The starting design was a 125-residue nanobody, modelled against the UPF0235 protein GYB68_03805 from a Chloroflexota bacterium. Its CDR2 and CDR3 loops, with some help from CDR1, lay across one target helix and the loop that follows it. All structures and binding changes described here were predicted by a computational model, and none was measured.

Target sequence: MRNYDDFNITDARQGAALTVKIVPKANKNEIVGIQTDGALKIRLMAPPVEGQANEELIKFLAAFFEVKPEDIEIVAGVDSRKKLVSIMNVQASEIEKRLKDLVPQDLSPQDDEGESE

Starting nanobody: QVQLVESGGGSVQAGGSLRLSCVASGDISSDATFGWFRQAPGKEREGVAALAPSVGVPYYADSVKGRFTVSLDNAKNTVYLQMNSLKPEDTALYYCAARDSPGGKYADPDEYDYWGQGTQVTVSA

Predicted complex (target, then binder):
């Protein structure tokens, strides 16, 4: 049984898999947290237009985990807000470590989108 | 095919501030990542800050966190590095770098395809 501190991440030989839940047309790209079902809730700026959210998800995760977009694949749920994502060239332990730095998302004073302030 | 031109370097006393500018021109992707690097004499080039504007994820080295801020002016295709509370150890040649992808290792110079000529920052005690 996994609790909210144990992200639903599956080890693979050269990567990890994780379940995400997408909220499109947001004001900024951000990882909100873990849902009760273990899925990683992600807000994306892309509109809910076929394919655009998927493309932006890949780019966002690549930037967040410091891997290349080619290392990321949506392996299930392509047309669904709930998706299974494979990330190569990163270990599950590294993903878990990076995600722990997101606890909690109670109130970032302002987003970093287009930061020029 | 992409050109990067830094400016804004100079000499300041410790505790001072400088703002570096990097004007990007050419066929740069909207998904590009911009990085600031620095190299002191006899040292390896090190990543200082980076920004992937399309996805909004900034990076800062621990040595500059809280003192330096990276930002982008989309209208001018200009990346800024605001450097506050400067210390003598910040003395270095500062480079702007870019790549056409939002991912990869932000602080790894081998991950960047385009480089400026650099601008000197000198911080005196």
């Amino acid at each position: 049984m996994r609790n909210y501190d144990d992200f639903n991440i599956t080890d693979a030989r050269q990567g990890a898999a994780l379940t995400v839940k997408i909220v499109p047309k947001a004001n900024k790209n951000e990882i909100v947290g873990i849902q009760t079902d273990g899925a990683l809730k992600i807000r994306l700026m892309a509109p809910p237009v076929e394919g655009q959210a998927n493309e932006e998800l890949i780019k966002f995760l690549a930037a967040f985990f410091e891997v290349k977009p080619e290392d990321i694949e949506i392996v299930a749920g392509v047309d669904s807000r709930k998706k299974l994502v494979s990330i190569m060239n990163v270990q599950a332990s590294e993903i878990e470590k990076r995600l722990k730095d997101l606890v909690p998302q109670d109130l970032s004073p302002q987003d970093d989108e287009g930061e020029s302030e | 095919q992409v050109q990067l031109v830094e400016s804004g370097g100079g000499s300041v006393q410790a505790g001072g501030s400088l703002r570096l500018s990097c004007v990007a021109s050419g066929d740069i992707s909207s998904d590009a990542t911009f990085g600031w690097f620095r190299q002191a004499p006899g040292k390896e080039r090190e990543g200082v800050a980076a920004l992937a504007p399309s996805v909004g994820v900034p990076y800062y080295a621990d040595s500059v966190k809280g003192r330096f801020t990276v930002s982008l002016d989309n209208a001018k295709n200009t990346v800024y590095l605001q450097m506050n509370s400067l210390k003598p150890e910040d003395t270095a040649l500062y480079y702007c770098a870019a790549r056409d992808s939002p991912g990869g290792k932000y602080a790894d110079p081998d991950e960047y395809d385009y480089w400026g000529q650099g601008t000197q920052v000198t911080v005196s005690a």

Numbering runs sequentially along each chain rather than by an antibody scheme. On the target helix, Lys59 formed a salt bridge with the binder's Asp31 and was flanked by binder Val55 and Pro102, the latter also reaching target Pro69. Binder Val55 and Val57 rested against target Phe60. Further along, binder Gly104 made a backbone-to-backbone hydrogen bond with target Val67, while binder Tyr106 lay against target Ala63 and Glu66 and hydrogen-bonded to both.

## Trial 1: Asp31 and Pro102

With glutamate in place of Asp31 and serine in place of Pro102, the binder's predicted affinity decreased. Both original residues had pressed against target Lys59, and the variant could not be placed reliably. A longer acid may have fitted the salt bridge less well, or serine may have lacked the nonpolar surface and rigidity of proline.

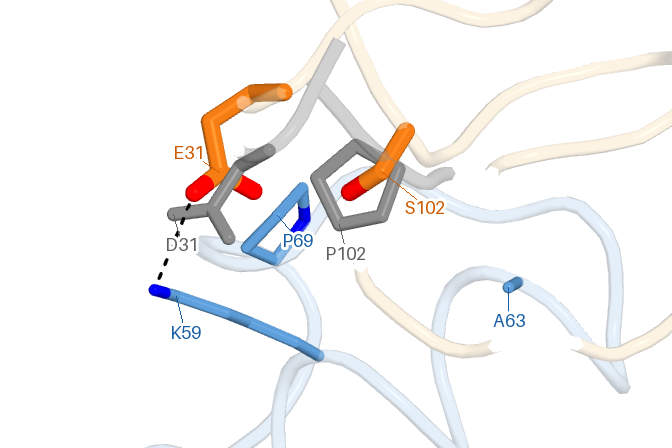
Glutamate in place of Asp31 and serine in place of Pro102, with old side chains gray, new ones orange, and target Lys59, Ala63 and Pro69 blue. Here and below, any dashes link polar atoms that lie close in one sampled model; only those that persist from model to model count as bonds in the text.

## Trial 2: Lys105

Proline in place of binder Lys105 made the modelled complex less stable. The lysine had only grazed target Glu66, yet the variant's position became uncertain. Proline restricts the backbone and removes an amide hydrogen, which could have disturbed its hydrogen-bonding neighbours, Gly104 and Tyr106.

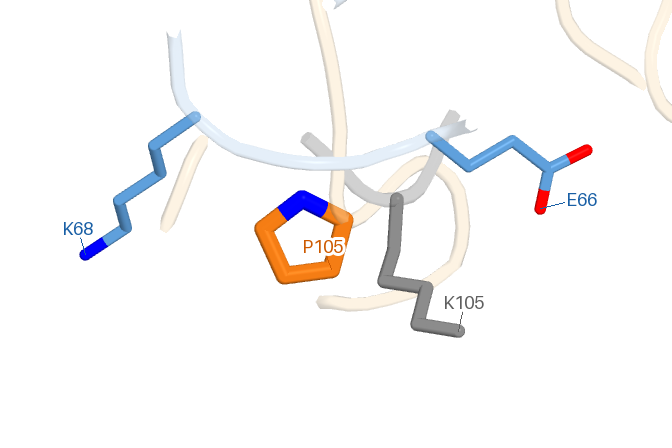
Proline in place of Lys105, with target Glu66 and Lys68.

## Trial 3: Pro58

With threonine in place of binder Pro58, predicted binding moved sharply upward. Neither residue made a consistent contact with the target, so direct contacts did not explain the gain. Removing the proline may have let CDR2 settle more comfortably against the helix. This variant became the parent sequence, on which further substitutions were made.

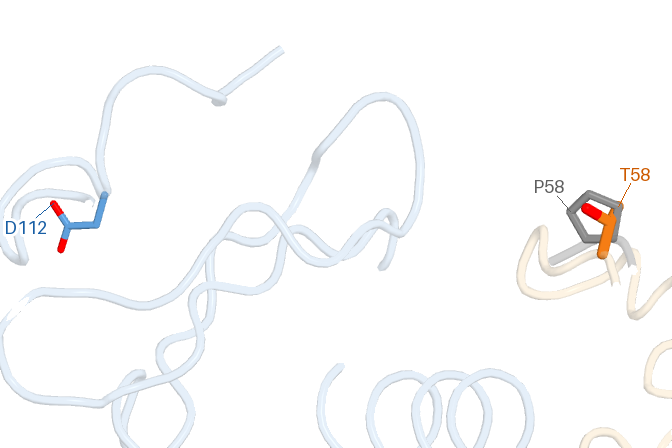
Threonine in place of Pro58, with target Asp112.

## Trial 4: Gly103 and Tyr106

Computed affinity fell steeply when the binder took isoleucine in place of Gly103 and lysine in place of Tyr106. The glycine had sat just within reach of target Ala62, Ala63 and Val67, where a branched side chain might not fit. The tyrosine's ring and hydroxyl were removed at the same time, and no dependable arrangement emerged to show which change mattered.

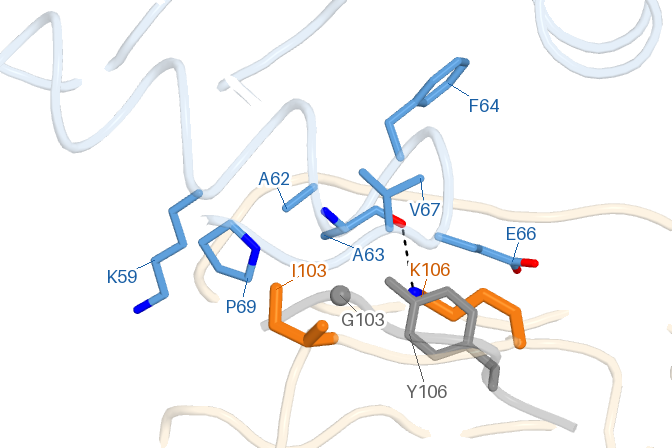
Isoleucine in place of Gly103 and lysine in place of Tyr106, with target residues including Ala62, Ala63, Glu66 and Val67.

## Trial 5: Lys105 and Tyr106

Once the binder acquired histidine in place of Lys105 and arginine in place of Tyr106, the complex was predicted to be less stable. Histidine brushed target Glu66 much as lysine had. Arginine gained a salt bridge to Glu66, but gave up the tyrosine's hydrogen bonds and its contact with target Ala63, and brought a positive charge close to target Arg98. The new ion pair apparently did not cover those costs.

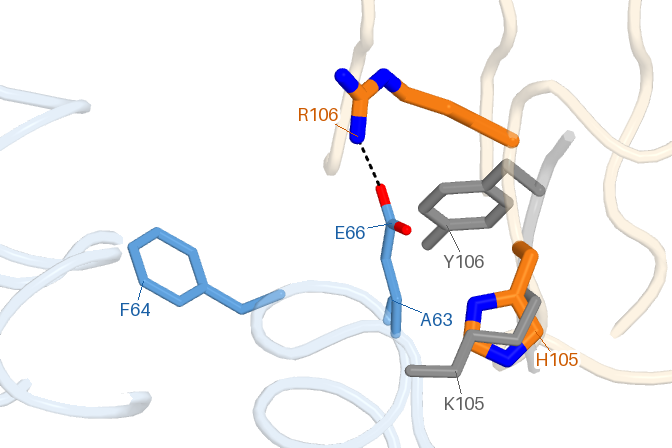
Histidine in place of Lys105 and arginine in place of Tyr106, with target Ala63, Phe64 and Glu66.

## Trial 6: Ser54 and Gly104

Asparagine in place of binder Ser54, together with proline in place of Gly104, sent modelled binding far below that of the parent sequence. The serine had only skimmed target Asn29 and Met45, whereas the glycine had paired with the backbone of target Val67. The variant had no clear placement. Proline was the likelier cause, since it cannot donate a backbone hydrogen bond or adopt many of glycine's conformations, but it was not tested alone.

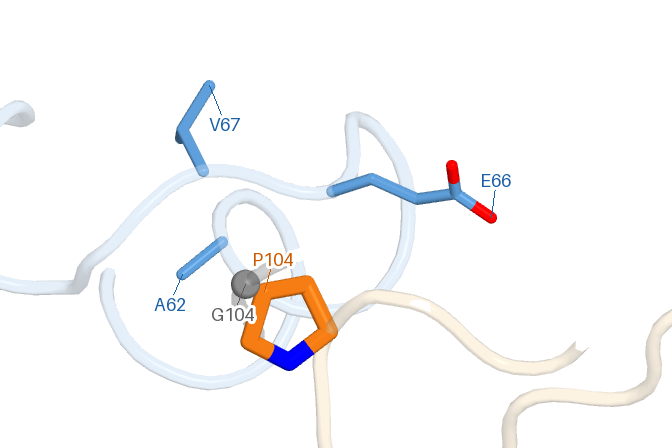
Proline in place of Gly104, with target Ala62, Glu66 and Val67.

## Trial 7: Asp31 and Val55

The binder with glutamine in place of Asp31 and tryptophan in place of Val55 had much lower predicted affinity, and it could not be docked with confidence. Glutamine lacked the charge that had paired with target Lys59. Tryptophan may also have been too large for the spot where valine had fitted against target Lys59 and Phe60.

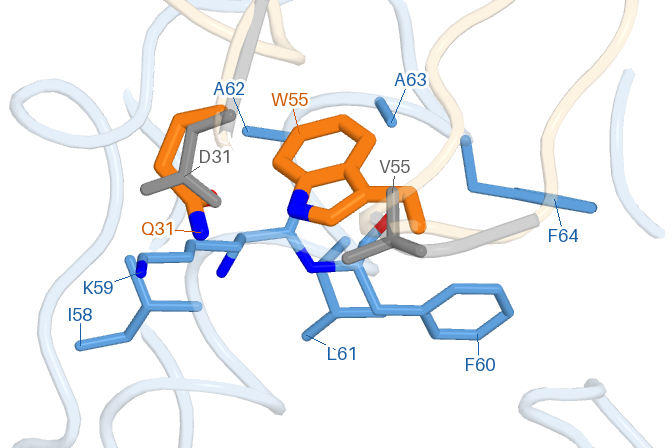
Glutamine in place of Asp31 and tryptophan in place of Val55, overlaid on the parent's pose, with target residues including Lys59, Phe60 and Ala63.

## Trial 8: Asp31 and Gly104

With proline in place of binder Asp31 and arginine in place of Gly104, the computed complex was far less stable. These positions had supplied the salt bridge to target Lys59 and the backbone bond to target Val67. The variant's geometry was unresolved, so lost charge at one site and crowding at the other were both plausible causes.

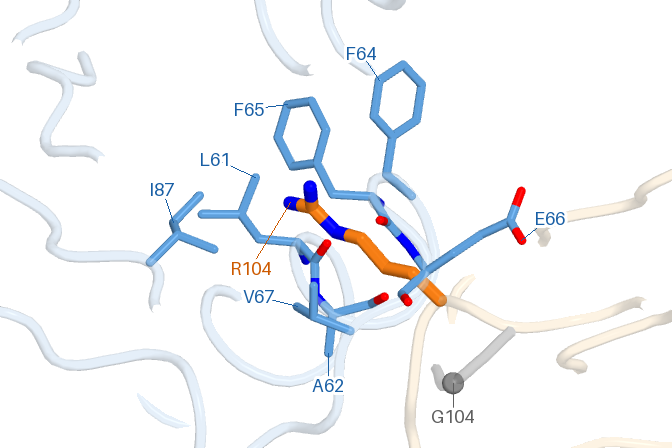
Arginine in place of Gly104, overlaid on the parent's pose, with target residues including Ala62, Glu66 and Val67.

## Trial 9: Glu111

Predicted binding moved downward with valine in place of binder Glu111. The glutamate had lightly touched target Lys68, and valine made no lasting contact. Elsewhere, binder Lys105 gained a salt bridge to target Glu94, and binder Arg99 no longer sat near the like charge of Lys68. Both shifts looked favourable, so the contacts explained the result poorly, although an acid near Lys68 may have been worth more than its light touch suggested.

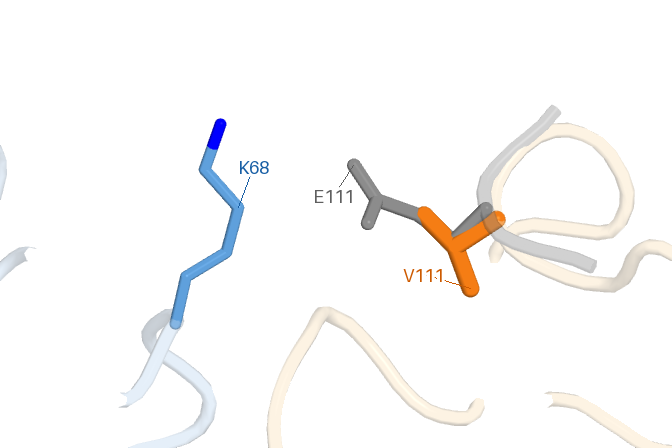
Valine in place of Glu111, with target Lys68.

## Trial 10: Val57

Methionine in place of binder Val57 decreased the expected affinity. It kept valine's contacts with target Phe60 and Ala63 and extended to Phe64, but binder Pro102 lost its contact with target Pro69. The longer side chain may have shifted the nanobody, improving its reach in CDR2 at the expense of CDR3.

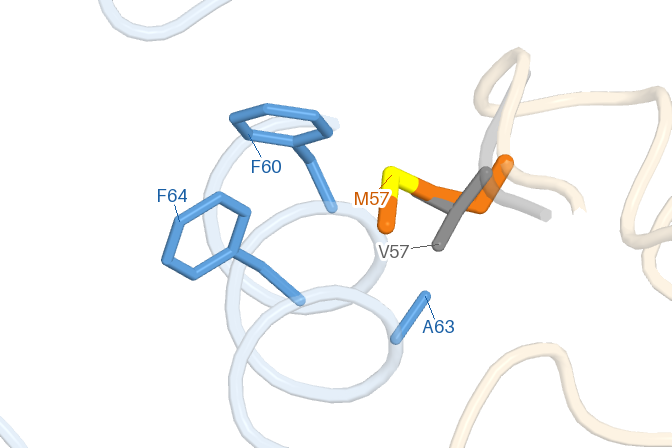
Methionine in place of Val57, with target Phe60, Ala63 and Phe64.

## Trial 11: Gly103

Arginine in place of binder Gly103 left the modelled complex much less stable, with no well-defined orientation. Because this substitution came alone, it showed that the position mattered despite glycine's faint contacts with target Ala62, Ala63 and Val67. The loop probably needed either the small size or the backbone freedom of glycine, which would also fit the earlier isoleucine variant.

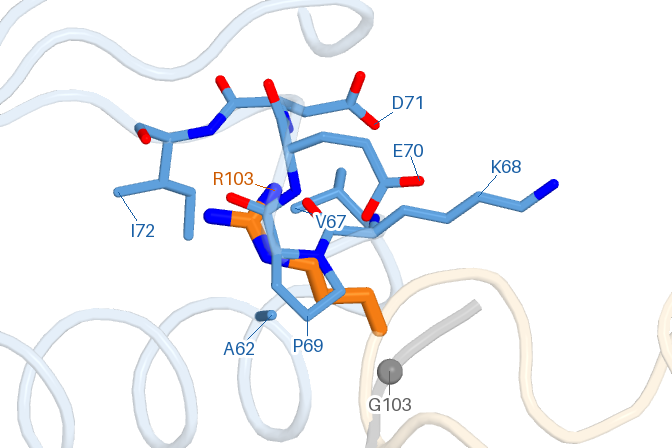
Arginine in place of Gly103, overlaid on the parent's pose, with target residues including Ala62, Val67, Lys68 and Pro69.

## Trial 12: Lys105 and Glu111

With asparagine in place of binder Lys105 and tryptophan in place of Glu111, computed binding dropped a long way. The original residues had made only glancing contact with target Glu66 and Lys68 respectively, and the variant could not be positioned reliably. Each had offered an opposite charge to its target neighbour, but such light contacts did not readily account for so large a loss.

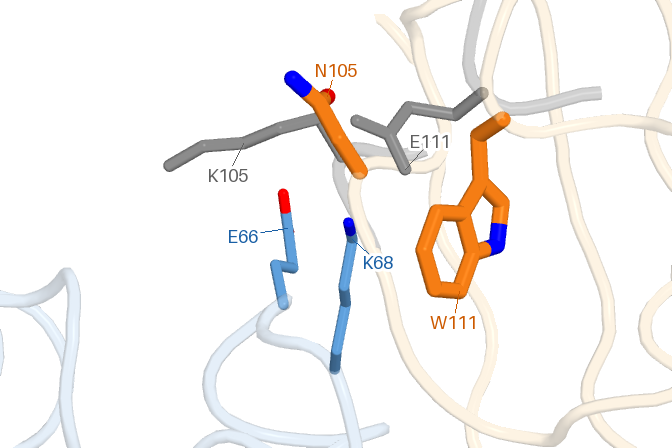
Asparagine in place of Lys105 and tryptophan in place of Glu111, with target Glu66 and Lys68.

## Trial 13: Asp31 and Val57

Predicted affinity decreased greatly with tryptophan in place of binder Asp31 and phenylalanine in place of Val57. Tryptophan lay against target Glu56 and Lys59 but could not form the salt bridge. Phenylalanine met target Phe64 instead of Phe60 and Ala63, and binder Tyr106 lost its backbone hydrogen bond to target Glu66. The larger rings seemed to find new surface only by disrupting the existing fit.

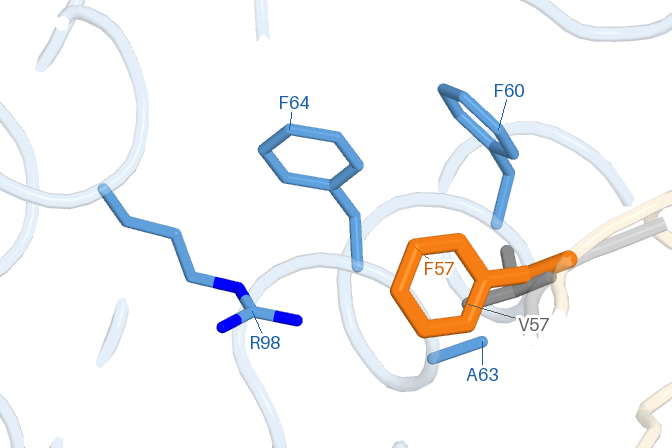
Phenylalanine in place of Val57, with target Phe60, Ala63, Phe64 and Arg98.

## Trial 14: Ser54 and Tyr59

When the binder acquired glutamine in place of Ser54 and tryptophan in place of Tyr59, the complex was predicted to be more stable. Glutamine grazed target Met45 without serine's faint contact to target Asn29, and tryptophan brushed target Glu66 as tyrosine had. These contacts neither explained the gain nor assigned it to one substitution. Both joined Thr58 in the parent sequence.

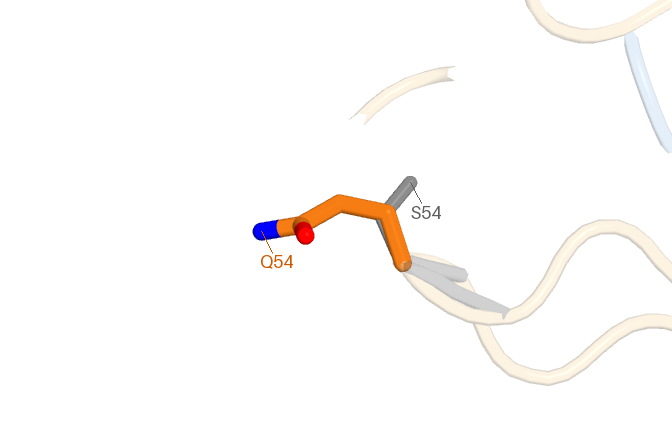
Glutamine in place of Ser54, with no target residue close enough to be drawn.

## Trial 15: Gly104

Modelled binding moved steeply downward with arginine in place of binder Gly104, this time on its own. Where glycine had bonded to the backbone of target Val67, the variant yielded no trustworthy interface. Such a close approach of two main chains probably left little room for a side chain, consistent with every proline or arginine variant at this position.

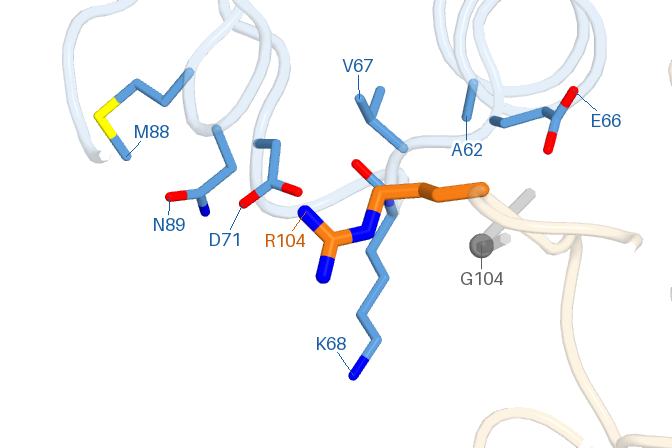
Arginine in place of Gly104, overlaid on the parent's pose, with target residues including Glu66, Val67 and Lys68.

## Trial 16: Trp59 and Tyr106

With histidine in place of Trp59 and serine in place of Tyr106, the binder's predicted affinity increased. Serine gave up the tyrosine's packing and its bond to the backbone of target Ala63, but kept the backbone hydrogen bond to target Glu66 and also bonded to that residue through its side chain. Histidine, where tryptophan had hardly touched the target, took over the bond to Ala63 and settled against target Phe64 and Glu66. The smaller serine may have made room for it, though neither substitution was tested alone. Both were kept.

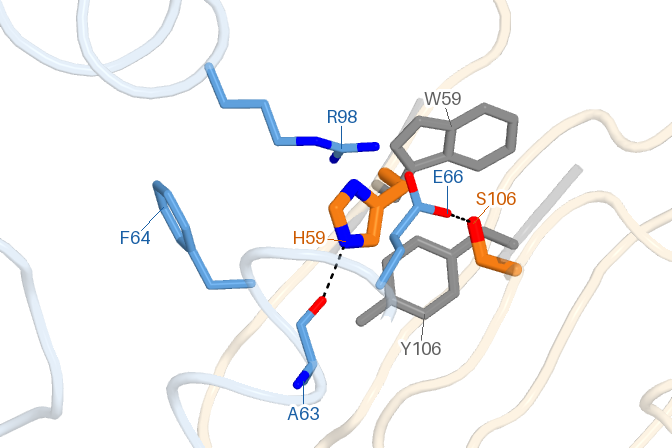
Histidine in place of Trp59 and serine in place of Tyr106, with target Ala63, Phe64, Glu66 and Arg98.

## The resulting design

The best design came from trial 16 and was predicted to bind far better than the starting nanobody, with a confidently modelled interface. It differed from the start at Gln54, Thr58, His59 and Ser106.

Final nanobody: QVQLVESGGGSVQAGGSLRLSCVASGDISSDATFGWFRQAPGKEREGVAALAPQVGVTHYADSVKGRFTVSLDNAKNTVYLQMNSLKPEDTALYYCAARDSPGGKSADPDEYDYWGQGTQVTVSA

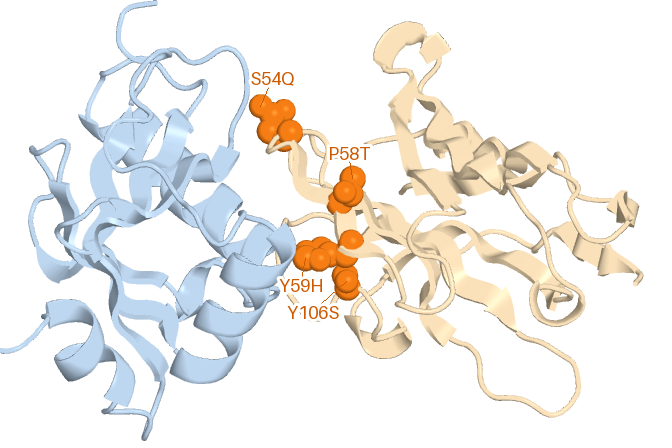
The whole final complex, with the target pale blue, the binder pale orange and the side chains that differ from the start as orange spheres.

Along the target helix, the predictions favoured a short acid at binder position 31 to pair with target Lys59, and compact nonpolar residues (binder Val55, Val57 and Pro102) to cover target Lys59, Phe60, Ala63 and Pro69. At the target loop, they favoured glycine at binder positions 103 and 104, which allowed backbone pairing with target Val67, and glutamate at 111, which formed a salt bridge with target Lys68 in the final model. The target's Ala63 backbone and Glu66 were best served by hydrogen-bonding partners, here binder His59 and Ser106 together. Threonine was strongly preferred to proline at binder position 58, even without a steady contact.

The predictions disfavoured arginine at either CDR3 glycine, proline at binder position 105, the longer methionine at 57 and valine at 111. Variants that replaced Asp31, enlarged Val55 or put a positive charge at 106 also fared worse, though always alongside another substitution, so those warnings were less certain.